Mutating an antibody Fv against a bacterial toxin

The target was the toxin component of a toxin-antitoxin system from Actinomycetota.

Target sequence: MKIHESARKHGVADEDIVHAIDHALVIDDIGEEPDRWLVLGPDRAANMLEVVVLTTVEGTQLAIHAMRMRPAYEQLLRS

Starting Fv, with its heavy chain (HC) and light chain (LC) each numbered sequentially: VH: QVQLVQSGAEVKKPGSSVKVSCKASGYSFDDSKISWVRQAPGQGLEWMGRIQPEFGSINYAQKFQGRVTITADKSTSTAYMELSSLRSEDTAVYYCARDPYDDDPANNLAYWGQGTTVTVSS VL: QSVLTQPPSASGTPGQRVTISCSGSSSNKLFVIENWYQQLPGTAPKLLIYDNDERPRGVPDRFSGSKSGTSASLAISGLQSEDEADYYCAAFLIRAHGTVFGGGIKLTVL

All structures and outcomes here came from computational prediction, and none was measured in an experiment.

The first mutation, HC D103E, lengthened an aspartate that lay against the target's His65 and hydrogen-bonded to it through the backbone. Applied to the starting Fv, it yielded a binder predicted to be equivalent. The glutamate bonded to target His10 instead, apparently an even trade, and the starting design remained the current lead.

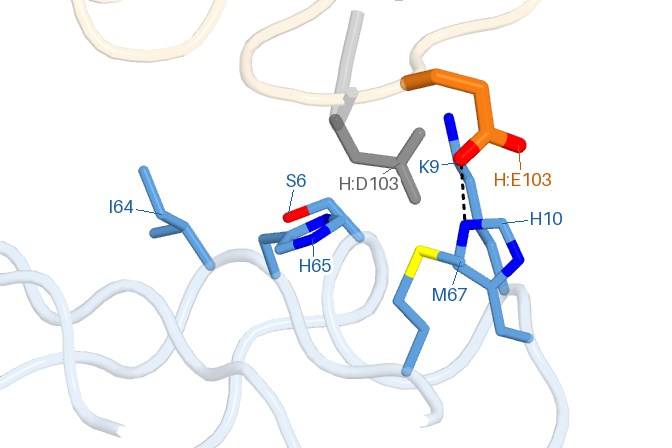
HC D103E is shown near target His10 and His65, with the old side chain gray, the new one orange and target residues blue. The close-ups each come from a single predicted structure, whose polar contacts are dashed; a bond that most other predictions lack is treated as absent in the text.

HC D103I replaced the same His65-contacting aspartate with a hydrophobic residue. Placed in the current lead, it left predicted binding about where it was. The isoleucine could not be positioned reliably, but the result suggested that this charge was dispensable.

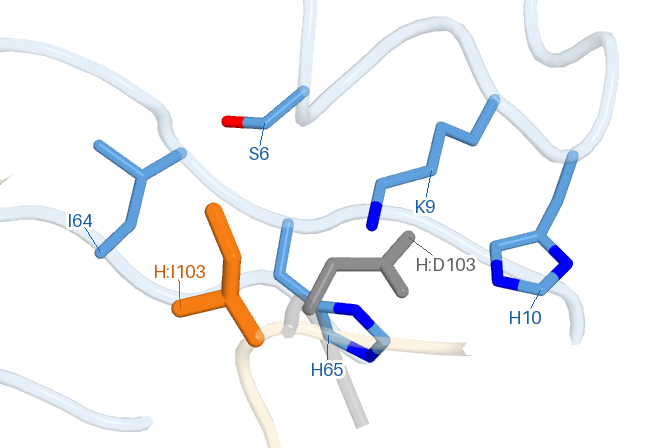
HC D103I is shown with target Lys9, His10 and His65.

Next came HC E54Y, HC P105L and LC F31R together. HC Glu54 had hydrogen-bonded to target His4, HC Pro105 had rested on target His65, and LC Phe31 had no consistent partner. This variant was predicted to bind far better and became the current lead. HC Tyr54 packed against His4, while HC Leu105 reached across target Glu50, Val52, His65 and Tyr73. LC Arg31 made no lasting contact, and HC Asp104 gained a salt bridge to target Arg36. The leucine's broader coverage of the target's strands was a plausible reason, although no mutation was tested alone.

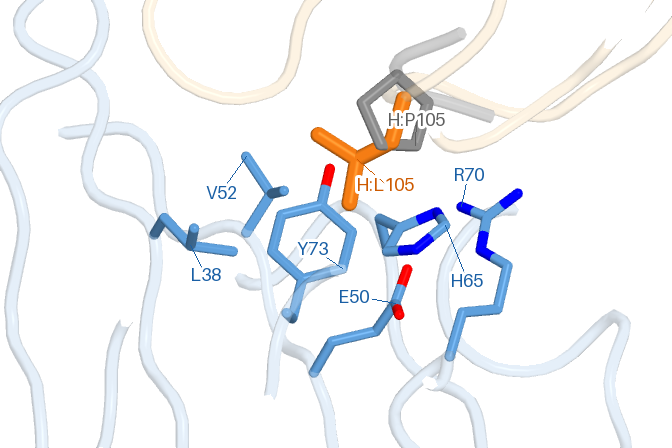
HC P105L is shown with target Glu50, Val52, His65 and Tyr73.

HC S57L, HC L105D and LC V32L replaced a serine resting on target Arg36, the newly added leucine, and a valine grazing target Ala72. Together they yielded a far looser binder in the prediction and were dropped. None of the new residues could be placed with confidence. An aspartate beside target Val52 and the acidic Glu50 was probably costly, but the other mutations could have contributed.

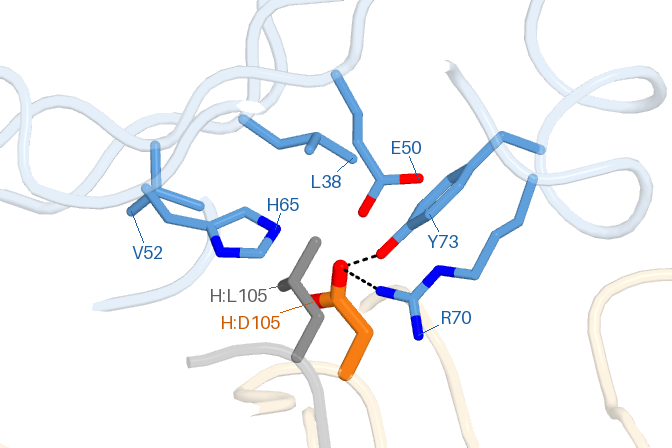
HC L105D is shown with target Leu38, Glu50 and Val52.

Another variant combined HC R50T, HC N59S and LC I94A. HC Arg50 had sat near the likewise positive target Arg36, HC Asn59 had hydrogen-bonded to Arg36 and the target's Ile30 backbone, and LC Ile94 had touched target Ala72 and Tyr73. The set shifted predicted binding unfavorably. Neither new HC residue held a contact, and LC Ala94 reached only Tyr73. Lost hydrogen bonds and packing presumably outweighed any relief from charge repulsion.

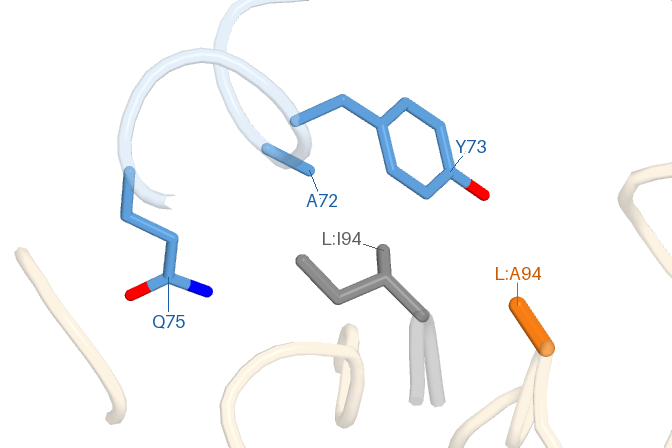
LC I94A is shown with target Ala72, Tyr73 and Gln75.

LC I94L alone exchanged the isoleucine on target Ala72 and Tyr73 for its isomer. This variant was predicted to bind worse. The leucine lay against target Ile30 and Leu38, having left the helix for the strands, and HC Ser57 lost its packing on target Arg36. With size and hydrophobicity nearly unchanged, the position of the side chain's branch seemed to matter.

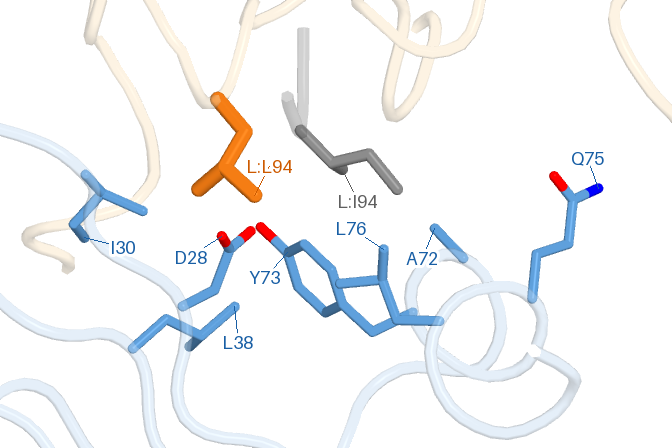
LC I94L is shown with target Ile30, Leu38, Ala72 and Tyr73.

HC G56Y, LC V32W and LC R95M changed a glycine skimming target Glu33 and Pro34, a valine brushing target Ala72, and an arginine lying on target Leu76. They yielded a binder computed to be far looser. LC Trp32 packed against target Arg70 and Ala72, but HC Tyr56 still made only glancing contact and LC Met95 disengaged. Either the added bulk or the loss of the arginine might have been responsible.

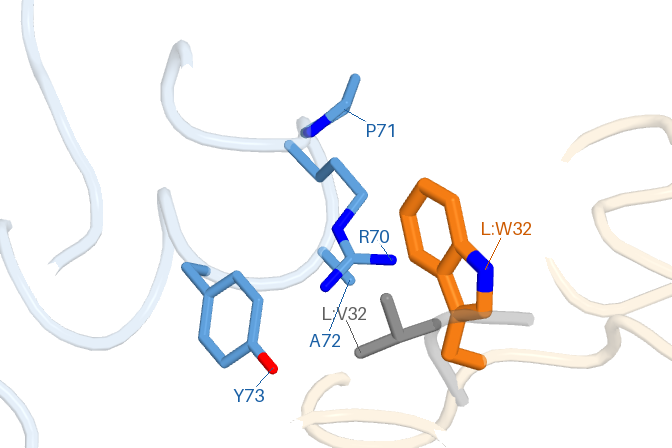
LC V32W is shown with target Arg70, Pro71 and Ala72.

HC S57V, HC L105F and LC I94V altered the residues resting on the target's Arg36, its Val52 patch, and its Ala72 and Tyr73, respectively. In the current lead, they shifted predicted binding sharply for the worse. No dependable placement emerged for the new side chains, so contacts could not explain the loss.

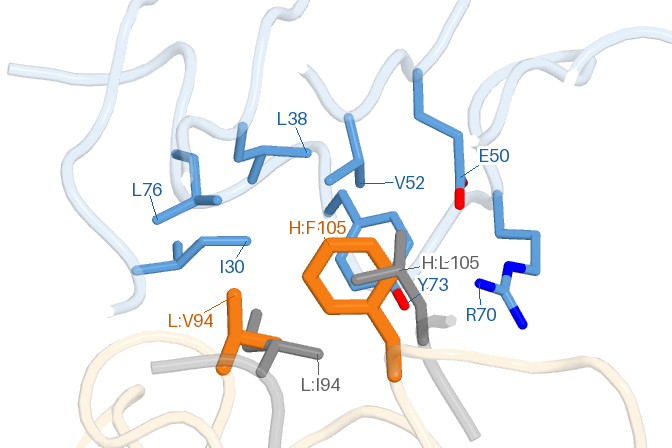
HC L105F and LC I94V are shown with target Leu38, Val52, Tyr73 and Leu76.

HC D104P removed an aspartate that formed a salt bridge with target Arg36 and touched target His65. The variant was predicted to bind better and became the current lead. The proline packed against target Val52 and His65. Hydrogen bonds also appeared from HC Tyr54 to target His4, and from the backbones of HC Ile58 and HC Asp102 to target Arg36 and Lys9, respectively. A nonpolar ring probably suited this surface, and proline's restricted backbone may have steadied the loop enough to repay the lost salt bridge.

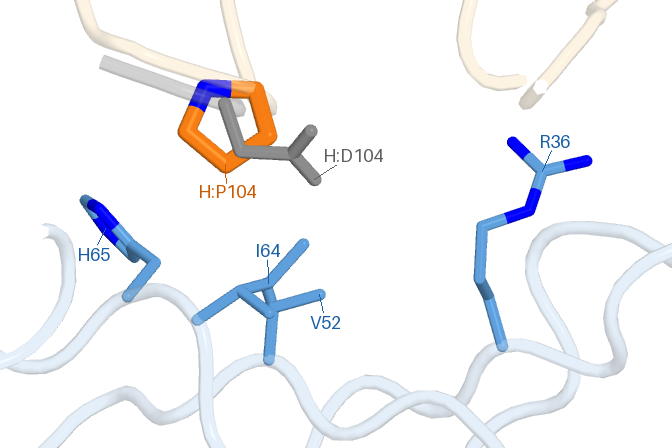
HC D104P is shown with target Arg36, Val52 and His65.

LC L30R replaced a leucine whose backbone hydrogen-bonded to target Gln75. It yielded a far looser binder in the prediction. The arginine formed a salt bridge with target Asp28 and touched target Leu76, but the Gln75 bond disappeared, as did the bond from HC Asn59 to target Ile30. The mutation seemed to disturb the wider fit by more than an ion pair could repay.

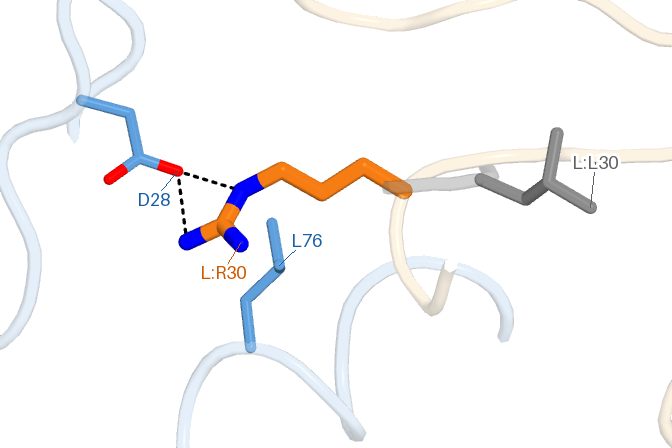
LC L30R is shown with target Asp28 and Leu76, with the old binder overlaid on the new pose.

LC I33Y enlarged a residue that only grazed target Arg70. It left modelled binding essentially unchanged and was not kept. The tyrosine packed against target Arg70 and Ala72, so additional contact did not by itself bring a gain.

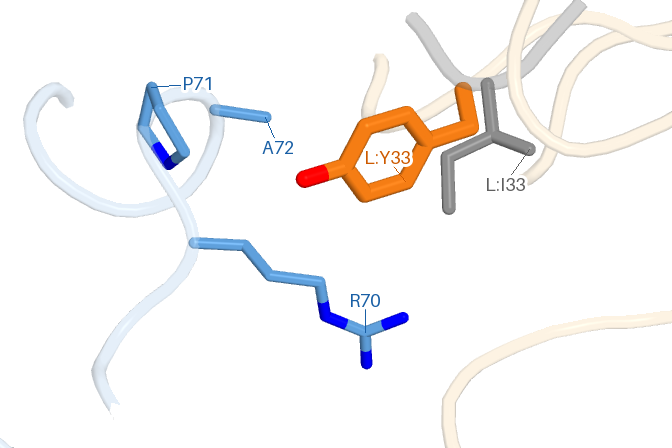
LC I33Y is shown with target Arg70, Pro71 and Ala72.

HC I34M, LC L30R and LC H97P changed an isoleucine with no stable target contact, the leucine bonded to target Gln75, and a histidine on target Ile30. This variant was predicted to bind worse. HC Met34 remained uninvolved and LC Pro97 still touched Ile30, but LC Arg30 merely brushed Gln75. That lost bond may have hurt, as may a new approach of HC Asp103 to the negative target Glu50.

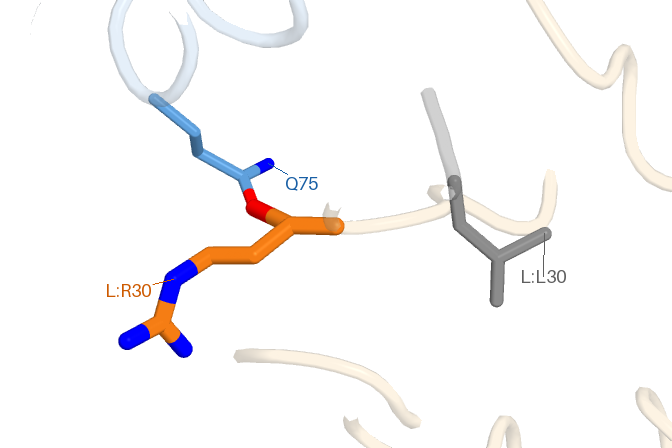
LC L30R is shown near target Gln75, with the old binder overlaid on the new pose.

LC L30R, LC V32L and LC I94L all changed residues facing the target helix bearing Ala72, Tyr73, Gln75 and Leu76. They yielded a binder expected to be far looser. LC Arg30 touched Leu76, LC Leu32 touched Ala72, and LC Leu94 reached target Ile30 and Leu38 while retaining Tyr73. The HC lost hydrogen bonds to target Ile30 and Arg36 and its salt bridge to target Lys9, suggesting that changes on one chain had unsettled the other.

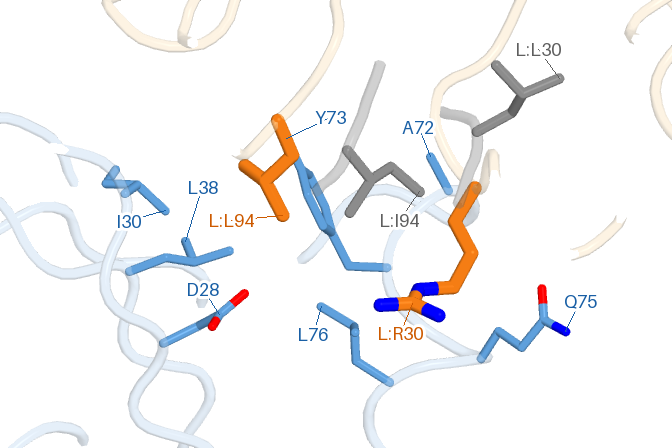
LC I94L and LC L30R are shown with target Ile30, Leu38, Tyr73 and Leu76.

HC S57G, HC N108G and LC L30R replaced the serine on target Arg36, an asparagine without a regular partner, and the leucine bonded to target Gln75. They shifted predicted binding very unfavorably. HC Gly57 and LC Arg30 made only faint contacts, and HC Gly108 held none. LC L30R had been damaging alone and could have accounted for much of this.

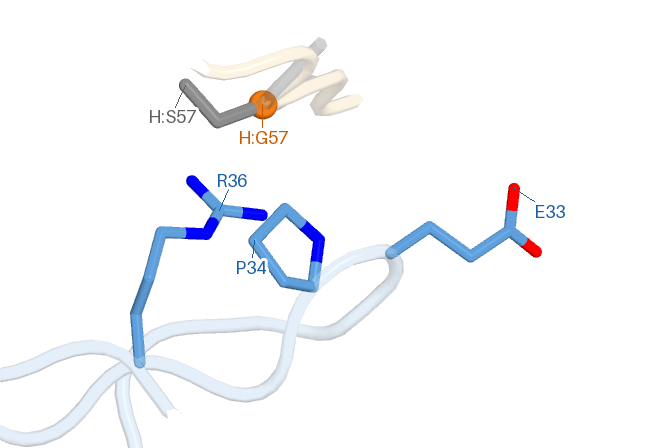
HC S57G is shown with target Glu33, Pro34 and Arg36.

HC Y54K, HC I58V and LC S27Y followed. HC Tyr54 had packed against and hydrogen-bonded to target His4, the HC Ile58 backbone had bonded to target Arg36, and LC Ser27 had no consistent contact. The variant was predicted to bind worse. HC Val58 kept its bond and added a backbone bond to target Glu33, while LC Tyr27 stayed unengaged. HC Lys54 scarcely reached His4, making loss of the tyrosine the likeliest cause, though it was not isolated.

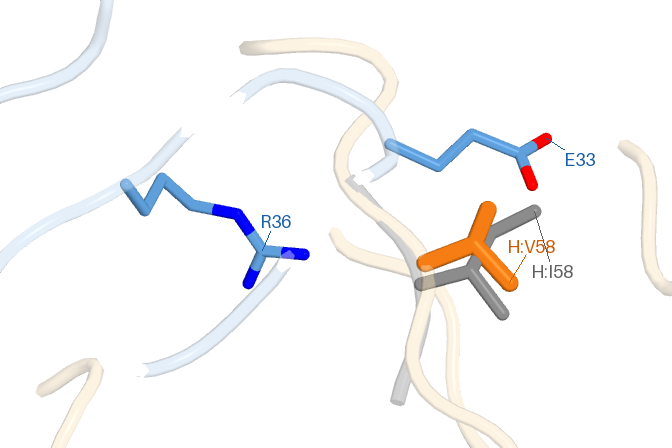
HC I58V is shown with target Glu33 and Arg36.

HC S57G alone removed the small side chain lying against target Arg36. It yielded a binder predicted to be looser. The glycine only skimmed target Glu33, and neighboring HC Ile58 and HC Asn59 lost their hydrogen bonds to target Arg36 and Ile30, respectively. The serine probably helped hold this stretch in place, which a flexible glycine did less well.

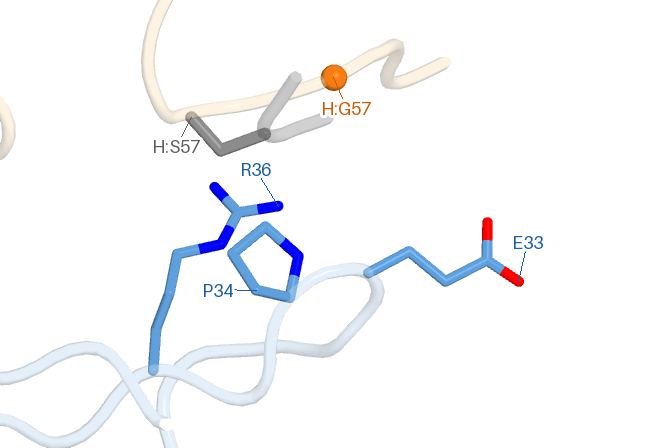
HC S57G is shown beside target Glu33, Pro34 and Arg36.

LC N28G removed an asparagine that lightly touched target Gln75. It left predicted binding about where it was and was not adopted. The glycine had no lasting contact, and LC Leu30 took over from LC Ile94 against target Leu76. The asparagine had apparently contributed little.

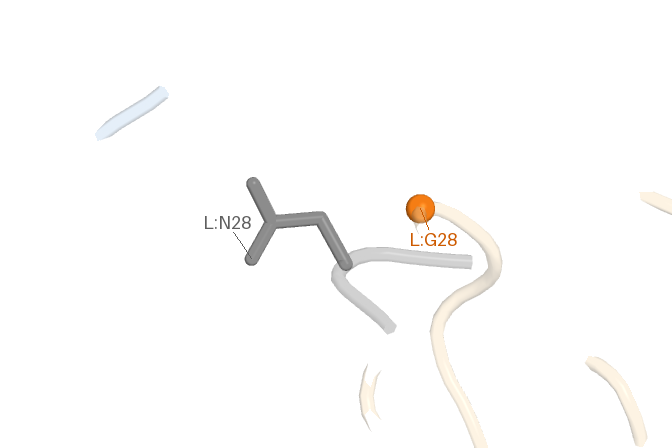
LC N28G is shown with the old binder overlaid on the new pose and no target residue near enough to draw.

The best design overall carried HC E54Y, HC D104P, HC P105L and LC F31R. It was predicted to bind far better than the start, with a confidently modelled interface.

Final sequence: VH: QVQLVQSGAEVKKPGSSVKVSCKASGYSFDDSKISWVRQAPGQGLEWMGRIQPYFGSINYAQKFQGRVTITADKSTSTAYMELSSLRSEDTAVYYCARDPYDDPLANNLAYWGQGTTVTVSS VL: QSVLTQPPSASGTPGQRVTISCSGSSSNKLRVIENWYQQLPGTAPKLLIYDNDERPRGVPDRFSGSKSGTSASLAISGLQSEDEADYYCAAFLIRAHGTVFGGGIKLTVL

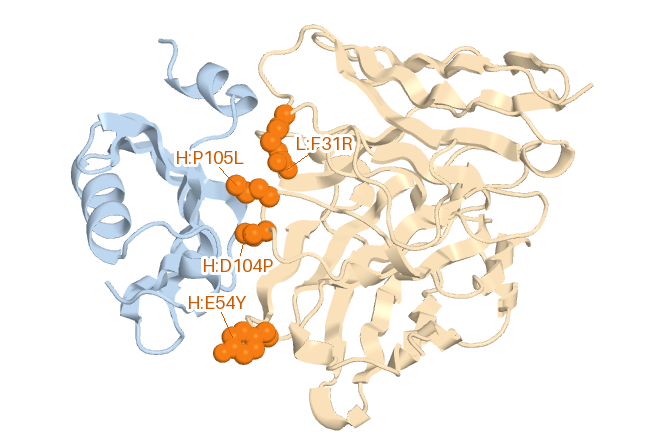
The whole final complex is shown with the target pale blue, the binder pale orange and the mutated side chains as orange spheres.

The predictions favored nonpolar side chains on the target surface formed by Val52, His65 and Tyr73, supplied by HC Pro104 and HC Leu105. Around target His4 they favored aromatics, with HC Tyr54 beside HC Phe55, which also covered target Leu54 and Ile64. Target Arg36 was best served by the small HC Ser57 and by hydrogen bonds from the HC Ile58 backbone and HC Asn59. The target helix from Ala72 to Leu76 favored the beta-branched LC Ile94 and the backbone bond of LC Leu30, and LC Arg31 also engaged it in the final model. Salt bridges joined HC Asp102, HC Asp103 and LC Arg95 to target Lys9, Arg70 and Asp28, respectively, although HC Asp103 had been replaceable in the starting design.

The predictions disfavored arginine at LC 30, leucine at LC 94 and glycine at HC 57, each tested alone. Less certainly, since they appeared only in combinations, aspartate or phenylalanine at HC 105 and lysine at HC 54 were also choices to avoid. Overall, they favored well-fitted nonpolar packing that preserved the surrounding hydrogen bonds over extra bulk or a new salt bridge.